An exposed strand edge poses a particular chemical problem. Its backbone groups can already hydrogen bond with water, so a binder must offer well-aligned partners while also fitting the greasy and charged side chains nearby. The target here, the ribosomal processing cysteine protease Prp from Anaerovibrio, presents such an edge beside a helix. Every verdict on binding below is computed from predicted structures, and neither the structures nor the outcomes are measured.

The target sequence is: MRRDRQKVDGGIEITVYRNKEDRIFGYTVAGHHGQRGSSIVCAGVSVLAQTTLKGLGEHLMRLHNLSRSNPDSLSAYLKYKVAPGDLQVRLTTDLDDITDALLETMLIGLYDIYDERIRENDLDGVHIFEIQQDQEV

The starting design, an 82-residue minibinder, is: SSLSITILFILPPGGPPYEALRKGKPPRSPEDAVERLLRYLDQYGDDPRARRIRELLERARRGEMTIEDFEEIKRLLRELAS

Predicted structure:
């Protein structure tokens, strides 16, 4: 029996990049959920992903004694793009326990959102992909 | 730097919940990821898009998957789920 399902605008695709040691060094979030990204799912994913980016930035600034008066100095360690429906984050420096904790915690939250969408039969909801790729350090 | 990638784990649209998968073996195994996706695709039979994903997964098994191949898999999975 075909079930009526609630259609929403596109879905949110999350890709997590791991190195050969199975540690996360980057992630992307693309697309929208709901009308023009106004859904609570979009907000939840956005908060997790953007807060993690801010945490990485704060950590790296402290770790490398970077001056807040020269914001371009962070770009040696962390590359990112923030745009509507397109968030890209990549660490270009050695990973440590703090980067691991921030990124794995973000991923735990994203898995929880994915499971909630499955429980709600939202087939266009959240997709999570993890791939192994070489990190450019 | 090579553009080749390895698929470690996939939570496809409408697939099994992550909570169920985590109670078993560690989910980040390339062999298991390909096997799980192949089983997920069984529901679509001979659909041309599913057949194409199976072809791309054979490249992954040989360590030959590119980022372009991976992007195609993502697109096809979204189309199958819609």
């Amino acid at each position: 029996m075909r079930r009526d399902r609630q259609k929403v605008d596109g879905g949110i695709e999350i890709t997590v990049y791991r190195n050969k040691e199975d540690r996360i060094f980057g992630y992307t979030v693309a697309g929208h959920h709901g009308q023009r990204g106004s859904s609570i799912v979009c907000a939840g994913v956005s908060v997790l992903a953007q807060t993690t980016l801010k945490g990485l930035g704060e950590h790296l600034m402290r770790l490398h004694n970077l001056s807040r008066s020269n914001p371009d100095s962070l770009s040696a360690y962390l590359k990112y793009k923030v745009a509507p429906g397109d968030l890209q984050v990549r660490l270009t420096t050695d990973l440590d326990d703090i980067t691991d904790a921030l990124l794995e915690t973000m991923l735990i939250g994203l898995y929880d959102i994915y499971d909630e969408r499955i429980r709600e039969n939202d087939l266009d909801g959240v997709h999570i992909f993890e791939i192994q790729q070489d990190q450019e350090v | 730097s090579s553009l080749s990638i390895t698929i470690l784990f996939i939570l496809p649209p409408g697939g099994p919940p992550y909570e169920a998968l985590r109670k078993g073996k560690p989910p980040r195994s390339p062999e298991d990821a390909v096997e799980r996706l192949l089983r997920y695709l069984d529901q679509y039979g001979d659909d041309p898009r599913a057949r194409r994903i199976r072809e791309l997964l054979e490249r992954a098994r040989r360590g030959e998957m590119t980022i372009e191949d991976f992007e195609e898999i993502k697109r096809l999975l979204r189309e199958l789920a819609s």

The binder's first strand pairs with the target's backbone at Ile128, Glu130 and Gln132. The following loop and helix meet the target's Tyr111, Tyr114 and Asp115, while the binder's fourth helix covers the target's Phe129. Each variant is made from the working design, meaning the best one so far, and compared with it.

Do the binder replacements I7A, F9L and Y18F improve or worsen predicted binding? They worsen it greatly. Beforehand, the binder's Phe9 and Tyr18 both rest against the target's Tyr111, while Ile7 makes little contact. The variant cannot be placed reliably on the target. Disturbed aromatic packing may contribute, but no single replacement can be blamed.

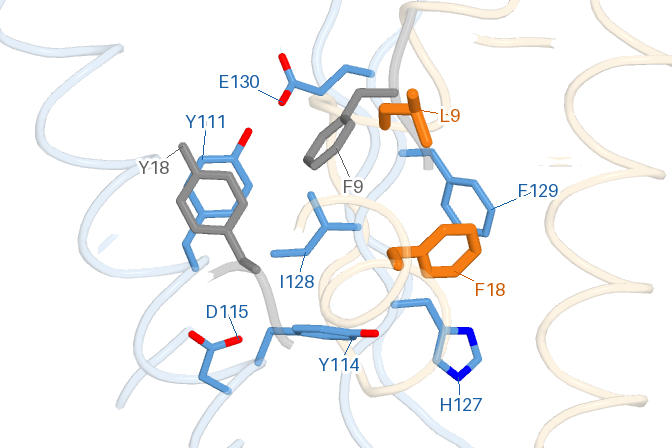
F9L and Y18F overlaid on the earlier pose near the target's Tyr111, Asp115 and Glu130, with old side chains gray, new ones orange and target residues blue. The close-ups each come from a single predicted structure, whose polar contacts are dashed; the discussion ignores those that don't recur across predictions.

Does combining F9Q, L11A and S82R hurt predicted binding? No, it helps, and this becomes the working design. The binder's Gln9 and Ala11 keep their backbone hydrogen bonds but no longer press on the target's Tyr111. Binder position 82 has no lasting contact either way, and Glu19 loses a backbone bond to the target's Asp115. Smaller side chains may let the strand settle more comfortably, though the credit belongs to the group.

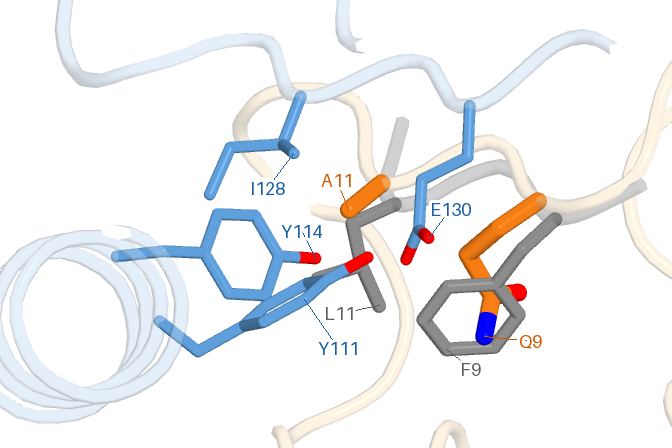
L11A and F9Q beside the target's Tyr111, Tyr114, Ile128 and Glu130.

Is the variant with L21M, R49Y and F70I predicted to improve on the working design? No, it is a large step backward, with no dependable bound arrangement. The binder's Phe70 had covered the target's Thr15, Phe129 and Ile131, while Leu21 was peripheral. Losing that ring may outweigh any relief from removing the binder's Arg49 near the target's similarly charged Arg3.

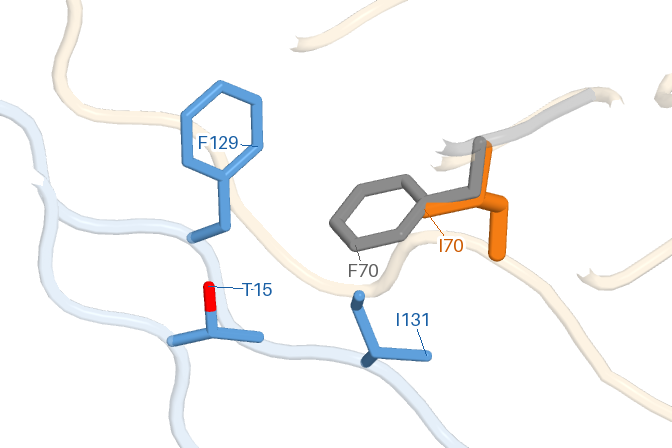
F70I with the target's Thr15, Phe129 and Ile131.

Does the variant with T6H, G15Y and R49D hold the target more tightly? Seemingly not; its modelled grip loosens sharply. Asp49 could in principle complement the target's Arg3, but no convincing complex emerges. The binder's Thr6 had paired with the backbone of the target's Gln132, and Gly15 sits in a loop. Losing a strand-favoring threonine or a flexible glycine could each be costly.

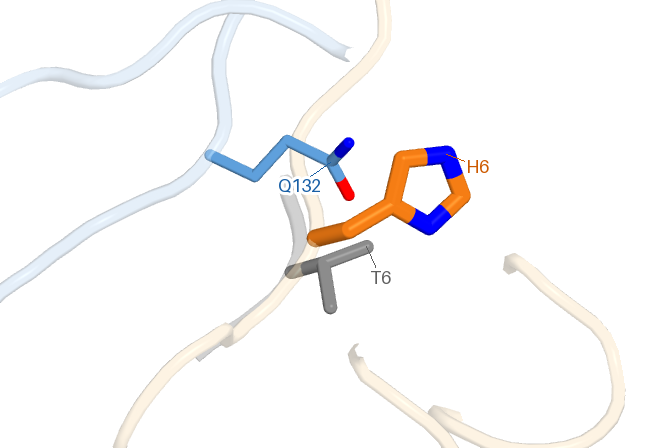
T6H next to the target's Gln132.

Do S1A, L8F and R82N make predicted binding better or worse? Much worse. The binder's ends contribute little contact, whereas its Leu8 nestles among the target's Arg18, Glu130, Ile131 and Gln132. A rigid ring may not fit there, although three simultaneous replacements and an uncertain placement leave this a guess.

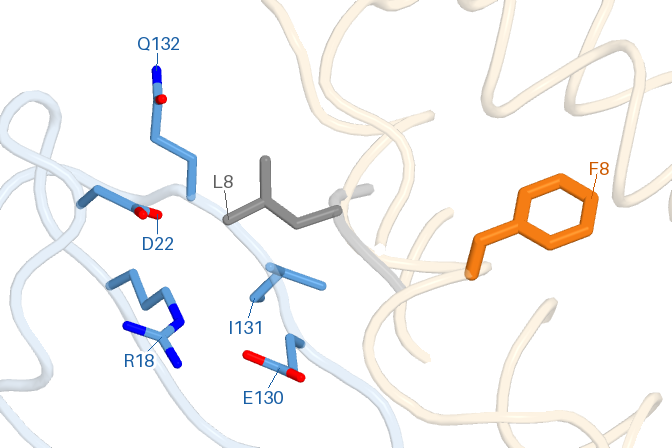
L8F superimposed on the earlier pose, among the target's Arg18, Glu130, Ile131 and Gln132.

Does P17Y hurt binding in the prediction? Yes, badly. The binder's Pro17 only grazes the target's Tyr114, Asp115 and Ile118, yet the variant has no trustworthy docked position. Proline restricts its own backbone, so its value may lie in shaping the loop.

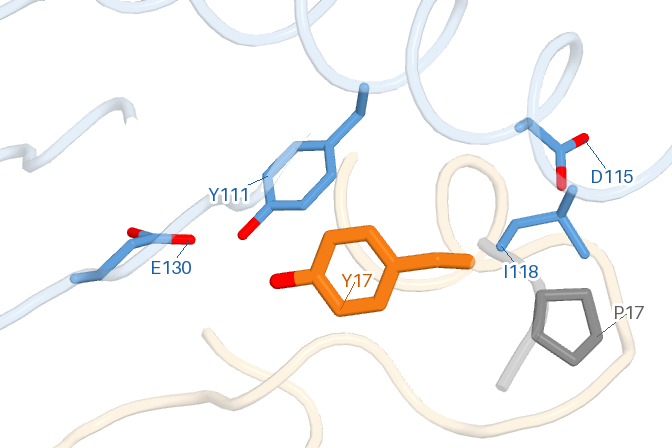
P17Y laid onto the earlier pose, near the target's Tyr111, Asp115 and Ile118.

Is L21M alone expected to improve on the working design? Yes, it is an improvement, and it carries forward. Leucine and methionine in this first-helix position both just brush the target's Tyr114, so the contacts do not explain the gain. The result does suggest that the earlier loss involving L21M owed more to its companion replacements.

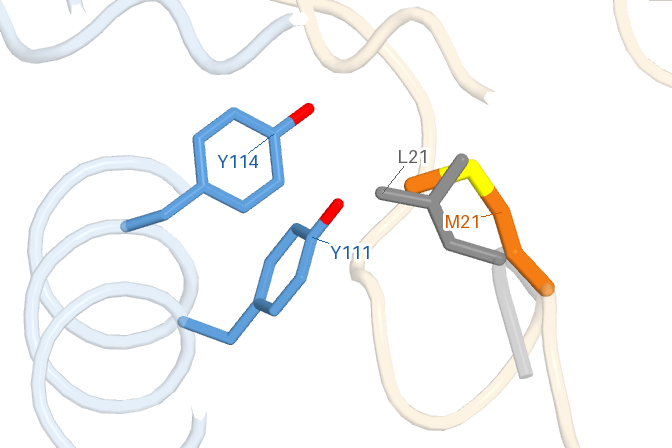
L21M near the target's Tyr111 and Tyr114.

Does the A11R variant hold on more tightly? Apparently not; its predicted grip is far weaker. The binder's Arg11 retains alanine's contacts with the target's Tyr114 and Ile128, including the backbone bond, and also reaches Tyr111. A long, charged side chain probably pays a price for crowding into this largely nonpolar spot, despite the added contact.

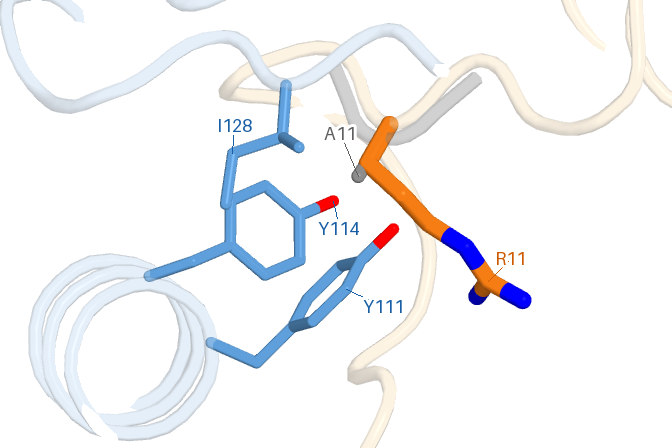
A11R against the target's Tyr111, Tyr114 and Ile128.

Does G14I improve or worsen computed binding? It worsens it severely, leaving no credible bound structure. The binder's Gly14 lies at the fringe of the target's Ile118 and Leu123, seemingly suitable company for isoleucine. However, glycine allows backbone angles that a branched residue resists, and the loop may need them.

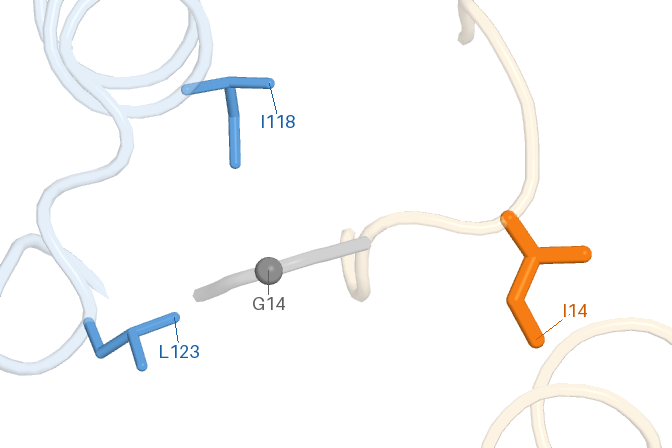
G14I overlaid on the earlier pose beside the target's Ile118 and Leu123.

Does Q9N harm predicted binding? No, it helps, and Asn9 joins the working design. It preserves the backbone bond and packing with the target's Glu130 and adds a hydrogen bond to the target's Tyr111. Shortening the side chain by one carbon seems to position its amide better. Meanwhile, the binder's Tyr18 loses contact with the target's Tyr114.

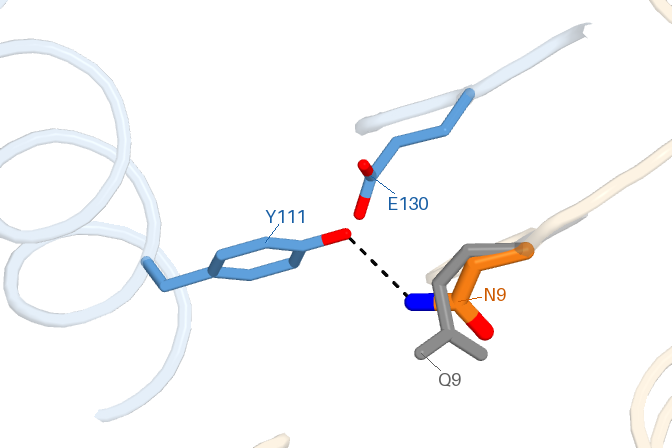
Q9N with the target's Tyr111 and Glu130.

Is E19Y predicted to be an advance on the working design? No, it is a major setback. In the working design, the binder's Glu19 again makes a backbone bond to the target's Asp115, placing like charges close together. Tyrosine keeps that bond and removes the apparent repulsion, and the binder's Tyr18 regains the target's Tyr114. These contacts leave the loss unexplained.

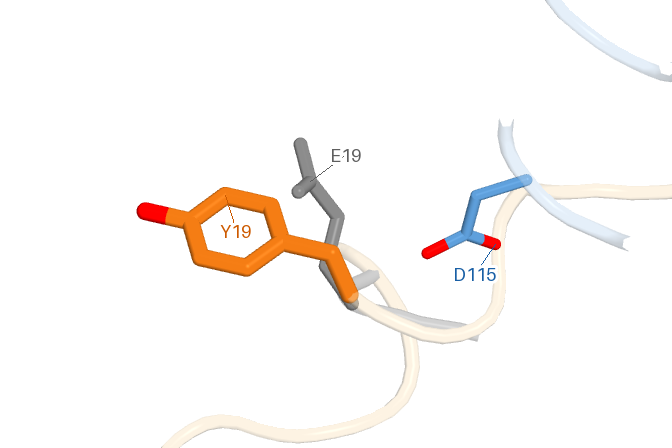
E19Y beside the target's Asp115.

Does the I67D variant grip the target more firmly? Seemingly not; its computed hold slackens greatly. The binder's Ile67 skims the target's Ile131 and Gln133, while aspartate skims only Gln133. Farther away, the binder's Pro13 loses the target's Gly125 and Val126. A charge in place of a hydrophobic residue may unsettle the fourth helix and shift how the binder sits.

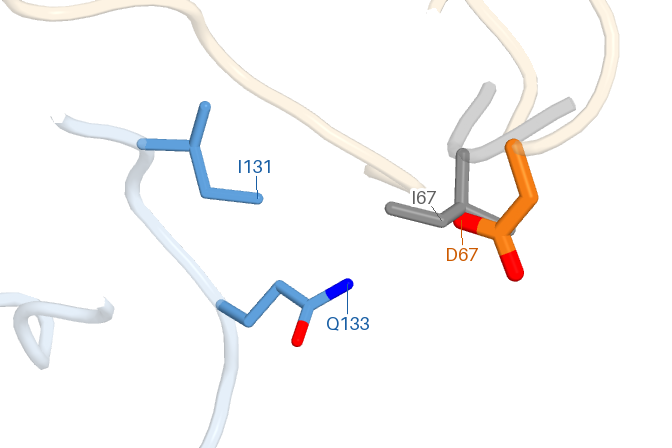
I67D near the target's Ile131 and Gln133.

Does I7L strengthen or weaken predicted binding? It weakens it. Either side chain makes only glancing contact with the target's Glu130 and Ile131. The binder's Arg28 gains packing against that glutamate, but Pro13 again leaves the target's Gly125 and Val126. Isoleucine branches close to the backbone and favors strands, so it may support this segment better.

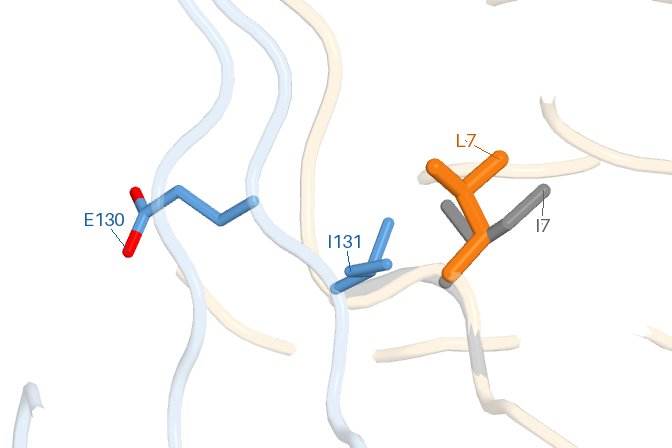
I7L alongside the target's Glu130 and Ile131.

Does E79D hurt the interaction? No, predicted binding is essentially unchanged, and the working design keeps Glu79. Neither residue has a persistent contact with the target, and the charge is conserved, which fits a neutral result.

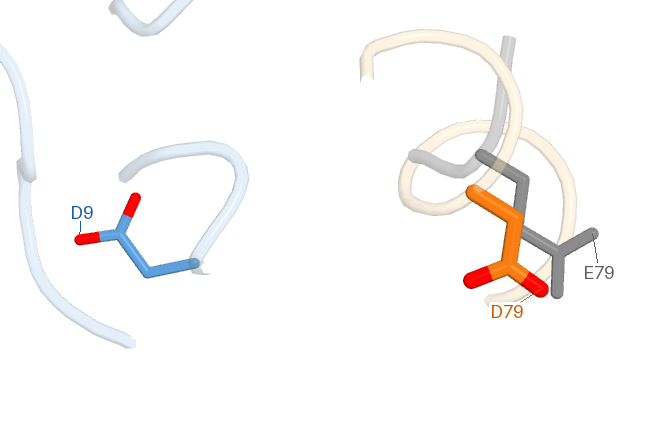
E79D shown with the target's Asp9.

Is the combination of S1G, P12D and Y18E expected to beat the working design? No, it falls far behind, and its placement is unreliable. The binder's Ser1 had no stable contact, but Pro12 and Tyr18 made backbone bonds to the target's Tyr114 and Asp115, respectively. Replacing both rings with acids could loosen the loop, sacrifice packing on the target's Tyr111 and repel its Asp115.

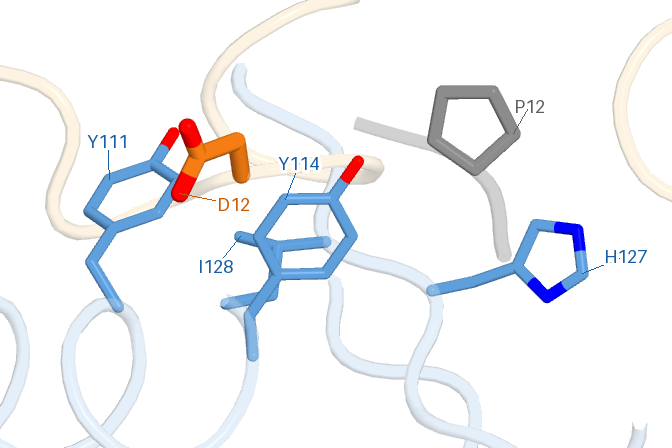
P12D laid onto the earlier pose near the target's Tyr111, Tyr114, His127 and Ile128.

Does the variant with S1R, K74S and R78H cling more tightly? Apparently not; its predicted hold is much looser, with no well-defined complex. The binder's Lys74 had hydrogen bonded to the target's Thr15 and lain against Phe129, while the binder's Arg78 formed a salt bridge with the target's Glu13. The shorter replacements probably cannot do those jobs, though neither is tested alone.

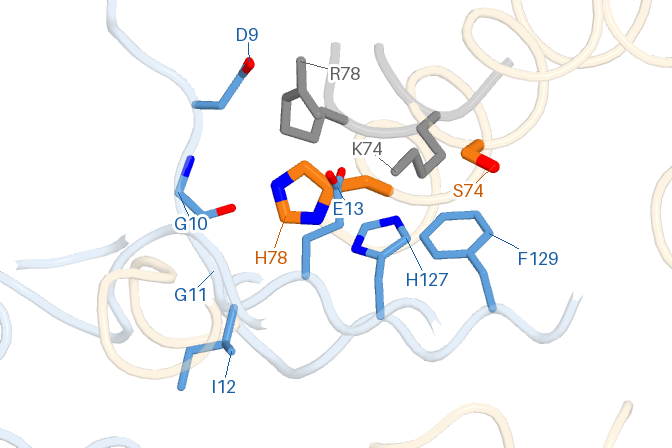
R78H and K74S superimposed on the earlier pose, near the target's Glu13, His127 and Phe129.

Does A11E improve or worsen modelled binding? It worsens it greatly. Like arginine, glutamate keeps alanine's contacts and reaches the target's Tyr111. The binder's Arg22 gains a salt bridge to the target's Asp115, but Pro13 sheds packing and Pro16 loses its backbone bond to the target's Tyr114. With both charges faring poorly, bulk or charge burial is the likely problem.

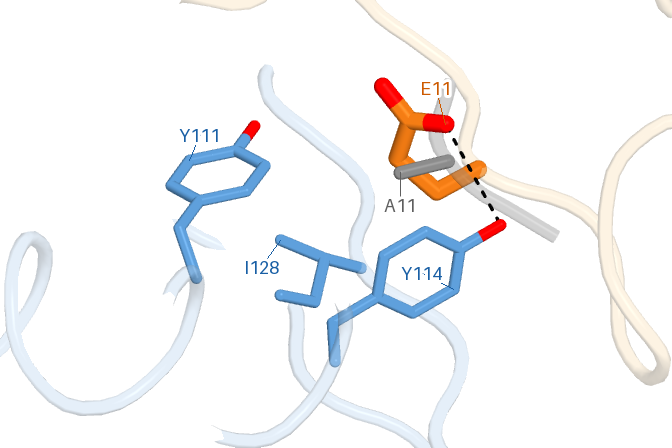
A11E among the target's Tyr111, Tyr114 and Ile128.

Does P17Y hurt predicted binding now that the binder carries Met21 and Asn9? Yes, again by a wide margin. This time the tyrosine can be placed, trading proline's contact with the target's Ile118 for Tyr111 and Tyr114. New interactions appear, including a salt bridge from the binder's Arg28 to the target's Glu130. Yet the binder's Pro13 and Pro16 suffer the same losses as with A11E, suggesting that the loop's fit matters more.

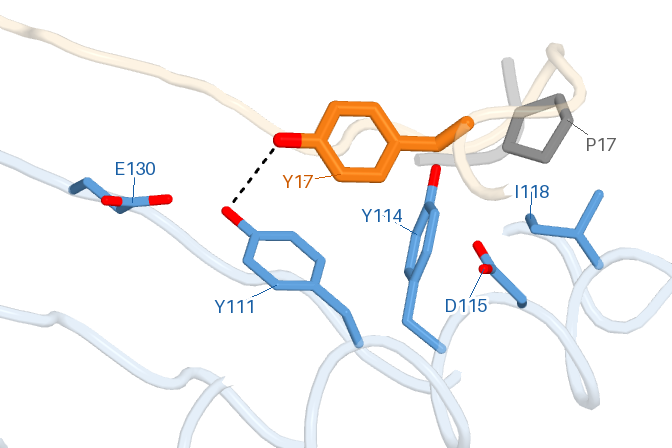
P17Y with the target's Tyr111, Tyr114, Ile118 and Glu130.

The best design overall is the Q9N variant, which differs from the start by F9N, L11A, L21M and S82R. It is predicted to bind far better than the starting design, and its interface is modelled with confidence.

Its sequence is: SSLSITILNIAPPGGPPYEAMRKGKPPRSPEDAVERLLRYLDQYGDDPRARRIRELLERARRGEMTIEDFEEIKRLLRELAR

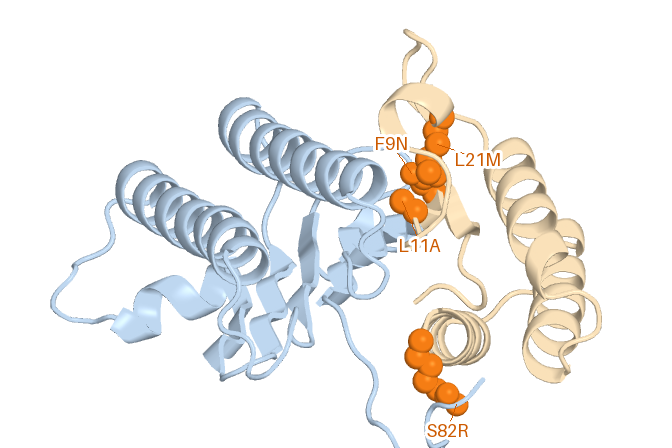
The whole final complex, with the target pale blue, the binder pale orange and side chains that differ from the start as orange spheres.

The predictions favor a binder strand whose positions 6, 8, 9 and 11 pair with the target's backbone at Gln132, Glu130 and Ile128. Along that binder strand, they prefer isoleucine at 7, a short amide at 9 that can bond to the target's Tyr111, and a small, uncharged residue at 11. The binder's Leu8 and Ile10 supply nonpolar packing.

Beyond the strand, they favor a proline- and glycine-rich binder loop, with Pro13 against the target's Gly125 and Val126 and backbone bonds to its Tyr114. The binder's Tyr18 and Glu19 meet the target's Asp115 through their backbones, and methionine is preferred at 21. The fourth helix retains Phe70 and Leu77 over the target's Phe129, with long, basic Lys74 and Arg78 reaching the target's Thr15 and Glu13, although none of these is tested singly.

The replacements to avoid, by these predictions, are long charged side chains at binder position 11, bulky ones at 14 or 17, tyrosine at 19 and aspartate at 67. Extra contacts appear to be a poor trade when they cost the loop its fit.